# Side-chain preferences at an antibody interface with a Mucispirillum protein

The target was an AraC family ligand-binding domain-containing protein from Mucispirillum, possibly represented here by a single domain. Its site spanned strands, loops and short helical segments, mixing exposed hydrophobic side chains with charged ones.

Target sequence: MVLKFDLINPMEMDAPRDGKGKAFSFPYDILKGLDGKIKAFNHMRLEENSAIGYHQHIDDLEIYVITEGHGIYNDNGKEVEVTKNDVMLCNKGEHHGLASKNGKLDFIAVIIG

Starting antibody Fv: VH: EVQLQESGPSLVKPSQTLSLTCSVTGDYVSSDDSSWIRKFPGNKLEYMGYINFYGYKQYHPSLKSRISITRDTSKNQHYLQLSSVTTEDTATYYCANDGLAYWGEGTLVTVSA VL: DIVLTQSPATLSVTPGDSVSLSCRASQSVLYYLHWYQQKSHESPRLLIKYAFILASGIPSRFSGSGSGTDFTLSINSVETEDFGMYFCQQSYNPPSTFGGGTKLEIK

Folding the sequences together gives this model.
Amino acid sequence: MVLKFDLINPMEMDAPRDGKGKAFSFPYDILKGLDGKIKAFNHMRLEENSAIGYHQHIDDLEIYVITEGHGIYNDNGKEVEVTKNDVMLCNKGEHHGLASKNGKLDFIAVIIG
Amino acid sequence: EVQLQESGPSLVKPSQTLSLTCSVTGDYVSSDDSSWIRKFPGNKLEYMGYINFYGYKQYHPSLKSRISITRDTSKNQHYLQLSSVTTEDTATYYCANDGLAYWGEGTLVTVSA
Amino acid sequence: DIVLTQSPATLSVTPGDSVSLSCRASQSVLYYLHWYQQKSHESPRLLIKYAFILASGIPSRFSGSGSGTDFTLSINSVETEDFGMYFCQQSYNPPSTFGGGTKLEIK
């Protein structure tokens, strides 16, 4: 099975997780619940000057994979610059956030729990 | 095990606001999508709207001016408010989580003078 | 809004029969079509998600097929616990919509 990105209806979000600016979610919804483990599998786009707010994962974990652009990842209070092909893990009990830097930021977000 | 329970009034007068609570156990509302569905007399189901874990809200267009779906992550609850009700809002109201994988028991709400 | 038309409206069968329930969409919903069962005095129960994926805890006698506009729920060897209402739902285009239901009843 191949899931075509261009067929996904996007969700436009203002200041996701009490962040700032604007973001789009492109959910691969058929993957939700896969093997009882995938809570979400989305392509994400942050517009310029936008961020997913700093938040905690309690009973799940989240992985980001940057596909295009530059960002600033908040890793449990430590800001780290990220770019294409970088992978971020927020494990159970940890906190993270992600902001675009100098333009749009595209990434894959997967929640496993 | 995920369990959902609706609570609120069973009788509401026309022009009032219907307010319902969904109490969730076995999952966290902060990490899931929270939905409201109603079933009219005659077995007609209507998807009223939802709030996702980013805080994005989507409402049925016919209800958009009267509906509010919110959540309180500290109480692990989500809420439905429907303003300016009429007798046509008489229905059984359900809350649901995880893309309608888990449903509450439903609560009958009658709108009558 | 996308209209989902379920047929037949009522289906009378004997336990052990195999049956197929139809759901037709007014325009393509790709594979974003889900099936629910609702027995008397109970809440709806998810059976099939995304046209063909069996929901957790659902017996293997249930299966789904189709894509685009034409969808089928199949029950192989109906059991007495299977009688009730069956609804399809699309989640491709907002607003999400339900079909009018098929009543599966004992002959």

All structures and binding effects described here were computed, and however plausible, none was measured. Binder residues carry H: or L: for the heavy or light chain, and target residues have no prefix. Numbering is sequential along each chain rather than following an antibody scheme.

At the start, CDR-H2 lay against M11 to R17, CDR-H1 reached I58 and D59, and the light chain covered L7, N9, D29 and I30. Each step modified the running best and was compared with it.

## The light-chain rim and the two CDR2 loops

Step 1 combined L:I53->T in CDR-L2 with L:N93->S in CDR-L3, and predicted binding was unchanged. The isoleucine had packed against I30 and the asparagine had grazed N9, whereas neither smaller replacement held a steady contact. L:Y92 also lost its hydrogen bond to the L7 backbone. These contacts appeared dispensable in this setting, and the starting design remained the running best.

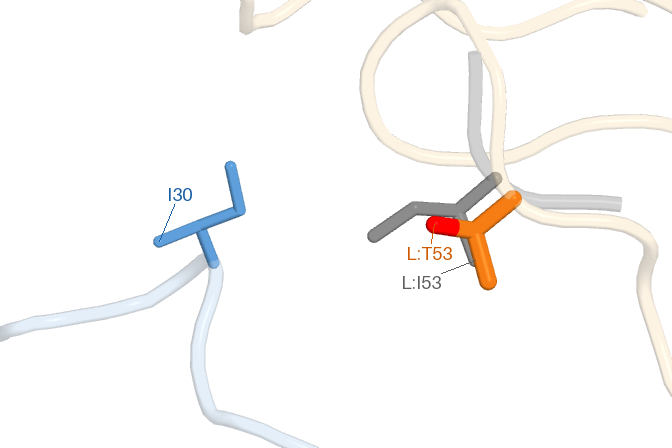
L:I53->T beside I30, with the old side chain gray, the new one orange and target residues blue, as in all close-ups. Here and below, any dashes link polar atoms that lie close in one sampled model; only those that persist from model to model count as bonds in the text.

Step 2 introduced H:F53->L in CDR-H2 and L:Y50->W in CDR-L2, and predicted affinity was higher. The leucine kept the backbone hydrogen bond to R17 but gave up the phenylalanine's packing on R17, A40 and I111. The tryptophan, like the tyrosine, packed on D29 and I30 and bonded to the D29 backbone. The salt bridge from H:D98 to K32 disappeared. A shorter contact list does not explain a gain, although the leucine may have fitted with less strain. Both substitutions were carried forward.

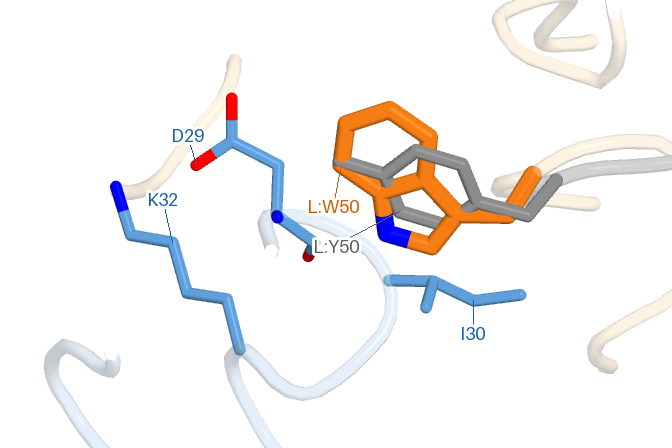
L:Y50->W with D29, I30 and K32.

## The heavy-chain contacts with K39 and the M11 strand

In step 3, H:D27->N in CDR-H1 improved predicted binding and was retained. In the running best, the aspartate had formed a salt bridge with K39 but also sat near the like-charged D59. The asparagine only brushed K39. Relieving the repulsion while keeping a polar group of similar shape probably outweighed the lost salt bridge.

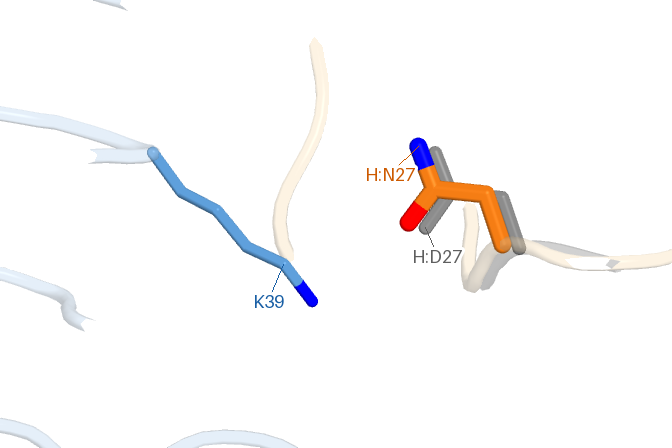
H:D27->N near K39.

Step 4 paired H:Y50->F with H:Y56->D, both in CDR-H2, for a predicted gain. The tyrosine at H:50 had scarcely reached M11, but the phenylalanine packed against it, as H:N52 now did too. At H:56, a ring lying across M11, E12 and M13 gave way to an aspartate that kept the M13 contact and hydrogen-bonded to the D14 backbone. A nonpolar ring suits methionine, and a carboxylate can accept a bond from a backbone amide, so either could have helped. Both entered the running best.

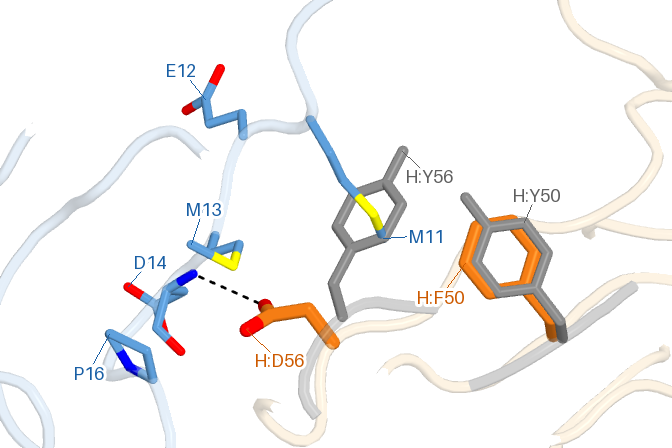
H:Y56->D and H:Y50->F with M11, E12, M13, D14 and P16.

## The light chain around I30 and N9

Step 5 made L:Y31->F in CDR-L1, which the calculation strongly disfavored. Both rings packed on I30, and the only listed contact lost was the packing of L:Y92 on N9. The missing hydroxyl may have helped position the neighboring loops, but the contacts did not account for so large an effect. The tyrosine stayed.

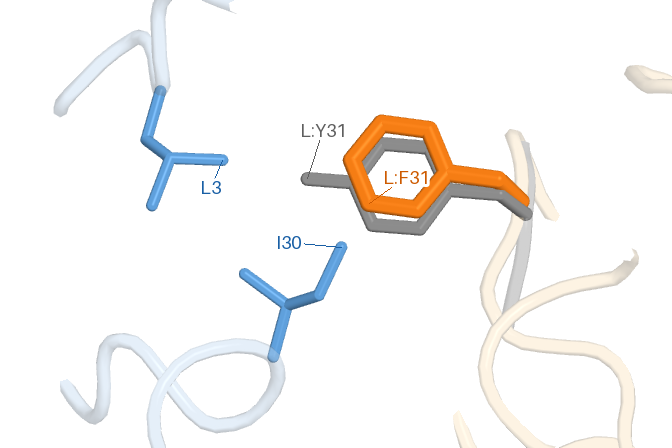
L:Y31->F with L3 and I30.

The reversion L:W50->Y in step 6 left predicted binding about the same. Either ring packed on D29 and I30. The tyrosine restored a bond to the D29 backbone that the tryptophan had by then lost, and L:N93 gained one to N9. Tryptophan was kept, but this equivalence suggested that the gain in step 2 may have owed more to H:L53.

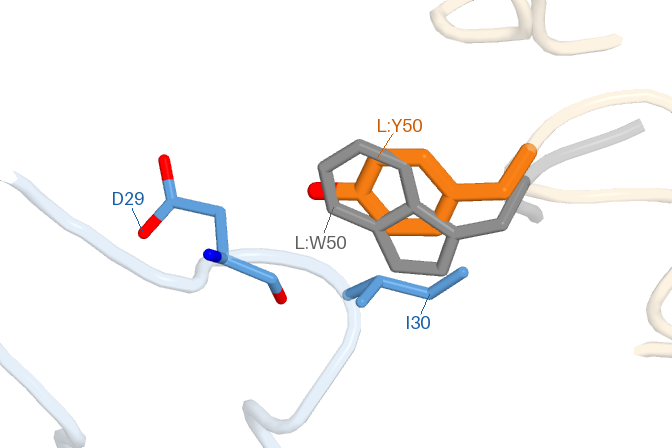
L:W50->Y against D29 and I30.

With L:N93->Y in step 7, predicted affinity was again essentially unchanged, and the substitution was not adopted. The asparagine had made only glancing contact with N9, and the tyrosine found no stable partner. As with the earlier serine, the position seemed too peripheral for side-chain size to matter.

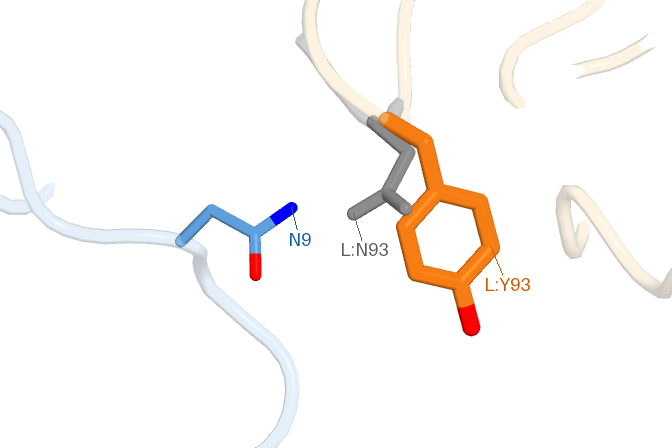
L:N93->Y near N9.

Step 8 joined H:Y28->I in CDR-H1 to L:Y92->Q in CDR-L3 and produced a large predicted loss. H:Y28 had packed on I58 and D59, while L:Y92 had bonded to the L7 backbone, packed on N9 and bonded to N9 through its own backbone. The variant could not be placed reliably on the target. Removing broad rings from separate parts of the interface may have undermined the pose, but their shares could not be separated. Both tyrosines were retained.

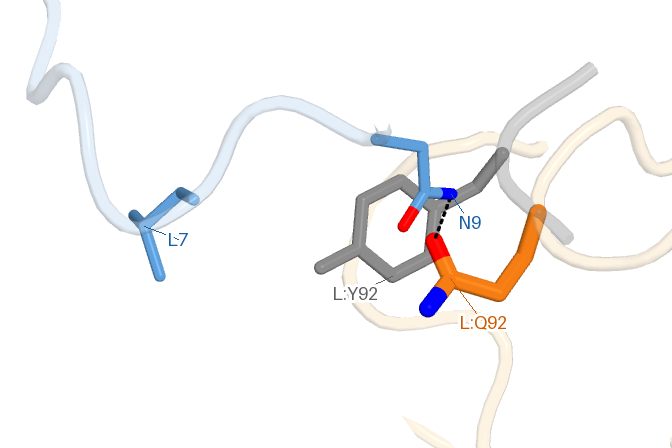
L:Y92->Q with L7 and N9.

In step 9, H:D98->E in CDR-H3 together with L:Y92->V reduced predicted binding, and neither was kept. The aspartate's faint contact with K32 was not maintained by glutamate. Valine, short and without a hydroxyl, lost the tyrosine's hydrogen bonds and merely grazed N9. A new bond from H:N27 to K39 did not compensate. The valine was the likelier cause, since more contact was lost there, though it was not tested alone.

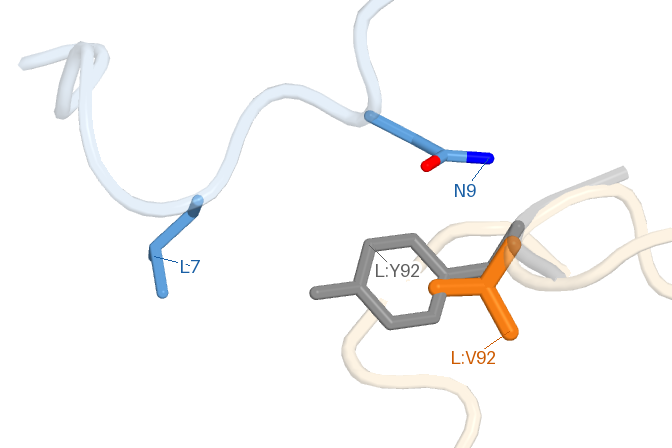
L:Y92->V with L7 and N9.

## CDR-H2 and the surface from M11 to M44

Step 10 combined H:Y54->D in CDR-H2 with L:Y31->R, and predicted affinity was far lower. H:Y54 had packed among M13, P16, R17 and M44, hydrogen-bonded to N42 and paired backbone to backbone with R17. L:Y31 had rested on I30. No dependable pose emerged, plausibly because charged groups had replaced rings on largely nonpolar surfaces. The pair was discarded.

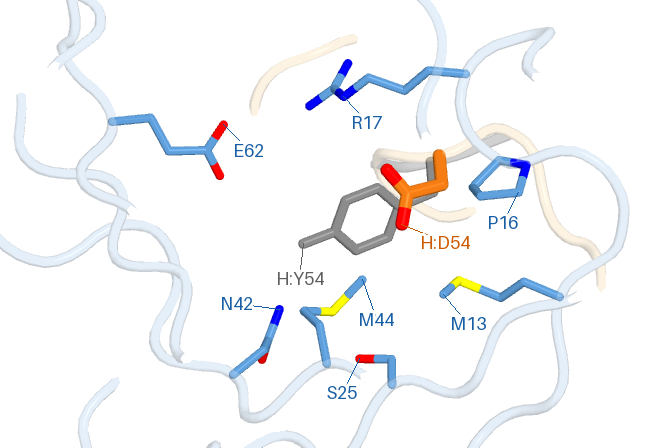
H:Y54->D laid onto the earlier design's pose, with target residues including M13, P16, R17, N42 and M44.

At the same positions, H:Y54->G and L:Y31->P in step 11 were heavily disfavored by the calculation and were dropped. The binding arrangement was again uncertain. Glycine offered no side chain to the M13 and M44 surface, and proline could have distorted CDR-L1 beside I30. Since L:Y31 had already proved sensitive, the loss could not be assigned to H:54 alone.

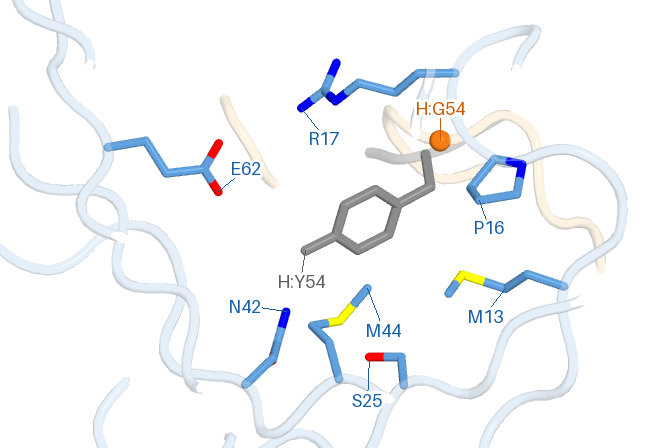
H:Y54->G laid onto the earlier design's pose, with target residues including M13, P16, R17, N42 and M44.

The single substitution H:N52->I in step 12 greatly reduced predicted binding and was rejected. The asparagine had packed on M11, and with isoleucine the complex could not be modelled with confidence. Although a hydrophobic residue might seem suited to methionine, the asparagine's shape or its polar amide may have been needed to support CDR-H2.

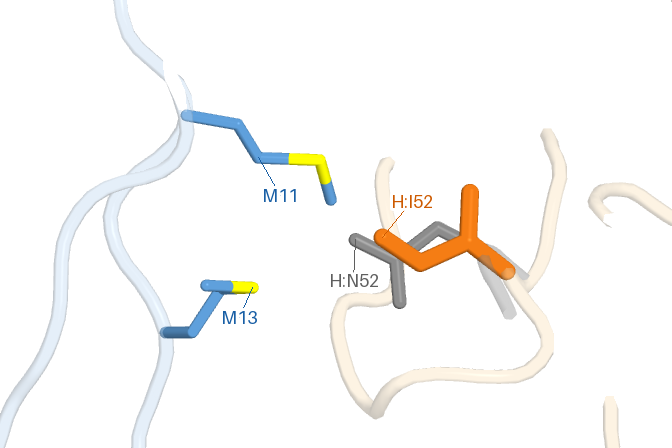
H:N52->I laid onto the earlier design's pose, with M11 and M13.

Step 13, H:Y54->E with L:Y92->R, gave a large predicted loss and left the running best in place. No reliable pose was obtained. Flexible, charged side chains were presumably poor replacements for the rings that had covered M13 and M44 on one side and N9 on the other.

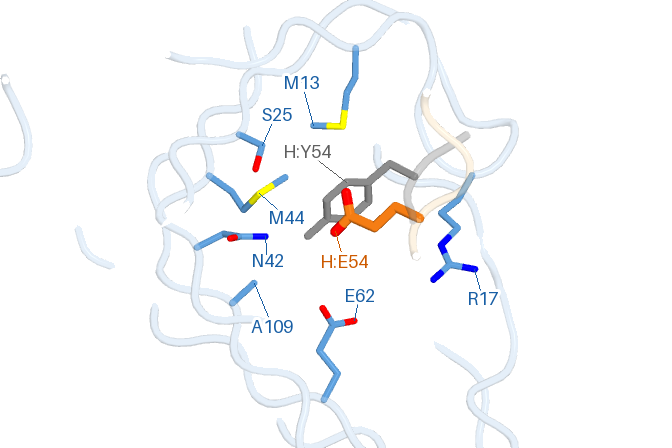
H:Y54->E with target residues including M13, R17, N42, M44 and E62.

When H:Y54->E was instead paired with L:W50->Y in step 14, predicted affinity was also much lower, and neither was adopted. This variant likewise lacked a trustworthy pose. Because the reversion beside D29 and I30 had been neutral alone, the result pointed to the glutamate. It probably sacrificed the ring's packing while placing a charge among methionines and near the acidic E62.

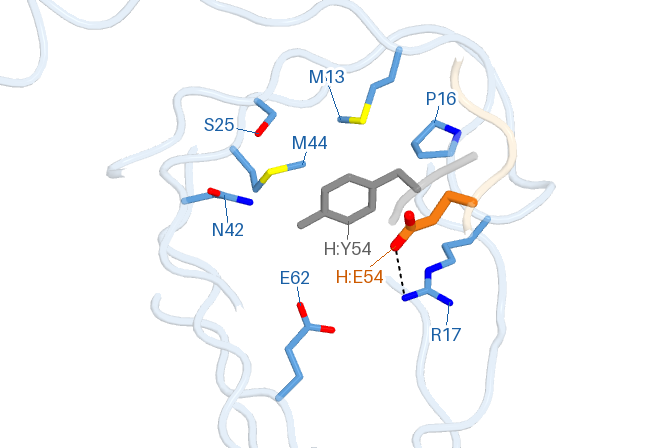
H:Y54->E with target residues including M13, P16, R17, N42, M44 and E62.

Step 15 tested H:N52->S, which was strongly disfavored and set aside. Serine did not maintain the contact with M11, and the pose shifted. H:Y54 lost its bond to N42, L:Y31 and L:I53 left I30, and L:Y31 met M1 instead. With both a small polar residue and a branched nonpolar one disfavored, asparagine appeared to help hold the whole interface in register.

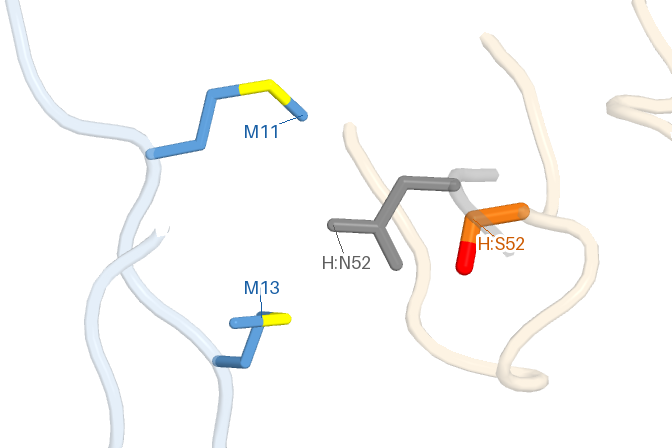
H:N52->S with M11 and M13.

## CDR-H1 beside R17 and the I58 loop

In step 16, H:N27->V lowered predicted affinity sharply, so asparagine stayed. Only a marginal contact with K39 was lost, too little to explain the result. Neutrality alone was evidently insufficient here, and the branched, nonpolar valine may have suited the loop or its charged surroundings poorly.

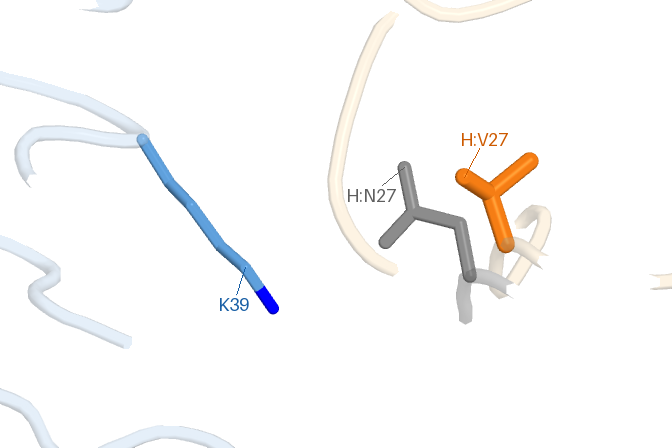
H:N27->V near K39.

A large predicted loss followed H:S30->E in step 17, and it was not carried forward. The serine's backbone had hydrogen-bonded to R17, whereas the glutamate only skimmed R17 and I58 and formed no salt bridge. The bond from H:S31 to D60 and the packing of H:Y54 on R17 also vanished. The longer acidic side chain may have displaced the loop near D59 and D60.

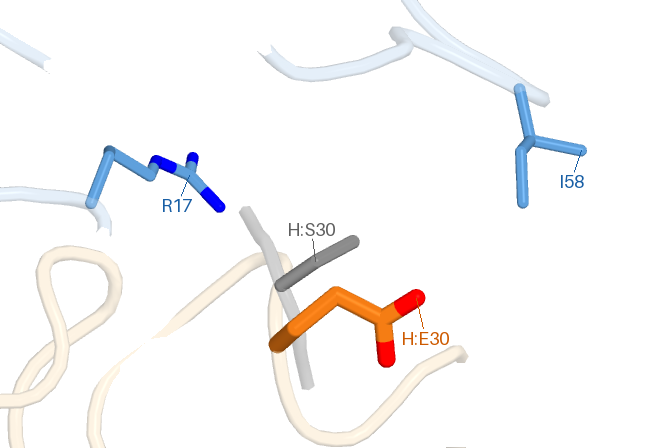
H:S30->E with R17 and I58.

Step 18 combined H:Y28->I with H:D33->W, and predicted binding was greatly reduced. The tyrosine had covered I58 and D59, while the aspartate had lightly touched K32. The variant had no well-defined pose and was discarded. Lost ring packing or crowding by tryptophan could each have been responsible, and H:Y28->I was never tested alone.

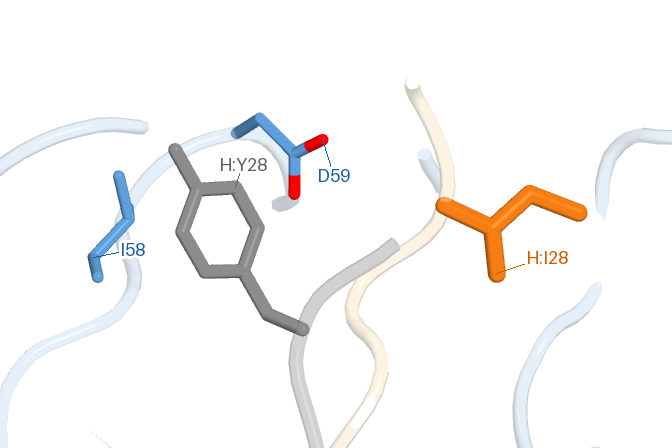
H:Y28->I laid onto the earlier design's pose, with I58 and D59.

## The resulting interface

The best design overall was that of step 4, carrying H:D27->N, H:Y50->F, H:F53->L, H:Y56->D and L:Y50->W. Its predicted affinity was far higher than at the start, and its interface was modelled with confidence.

Final antibody Fv: VH: EVQLQESGPSLVKPSQTLSLTCSVTGNYVSSDDSSWIRKFPGNKLEYMGFINLYGDKQYHPSLKSRISITRDTSKNQHYLQLSSVTTEDTATYYCANDGLAYWGEGTLVTVSA VL: DIVLTQSPATLSVTPGDSVSLSCRASQSVLYYLHWYQQKSHESPRLLIKWAFILASGIPSRFSGSGSGTDFTLSINSVETEDFGMYFCQQSYNPPSTFGGGTKLEIK

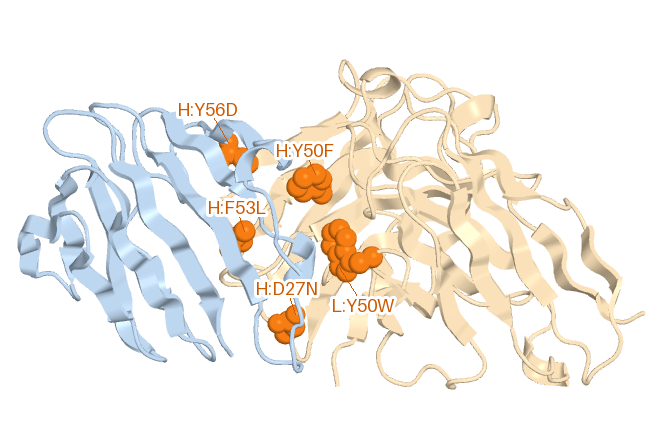
The final complex, with the target pale blue, the binder pale orange and side chains differing from the start as orange spheres.

The predictions favored an interface centered on CDR-H2, with tyrosine at H:54 against M13, P16, R17 and M44, and asparagine at H:52 beside M11. Phenylalanine at H:50, leucine at H:53 and aspartate at H:56 accompanied gains, though only in pairs. In CDR-H1, the calculation preferred neutral, polar asparagine at H:27 and small serine at H:30. On the light chain it favored tyrosine at L:31 against I30 and accepted either tyrosine or tryptophan at L:50, while L:53 and L:93 tolerated the changes tried. Paired substitutions also supported keeping tyrosines at H:28 and L:92.

The predictions argued against acidic side chains at H:27, H:30 and H:54, branched hydrophobic replacements for the asparagines at H:27 and H:52, shrinking H:52 to serine, and removing the hydroxyl of L:Y31.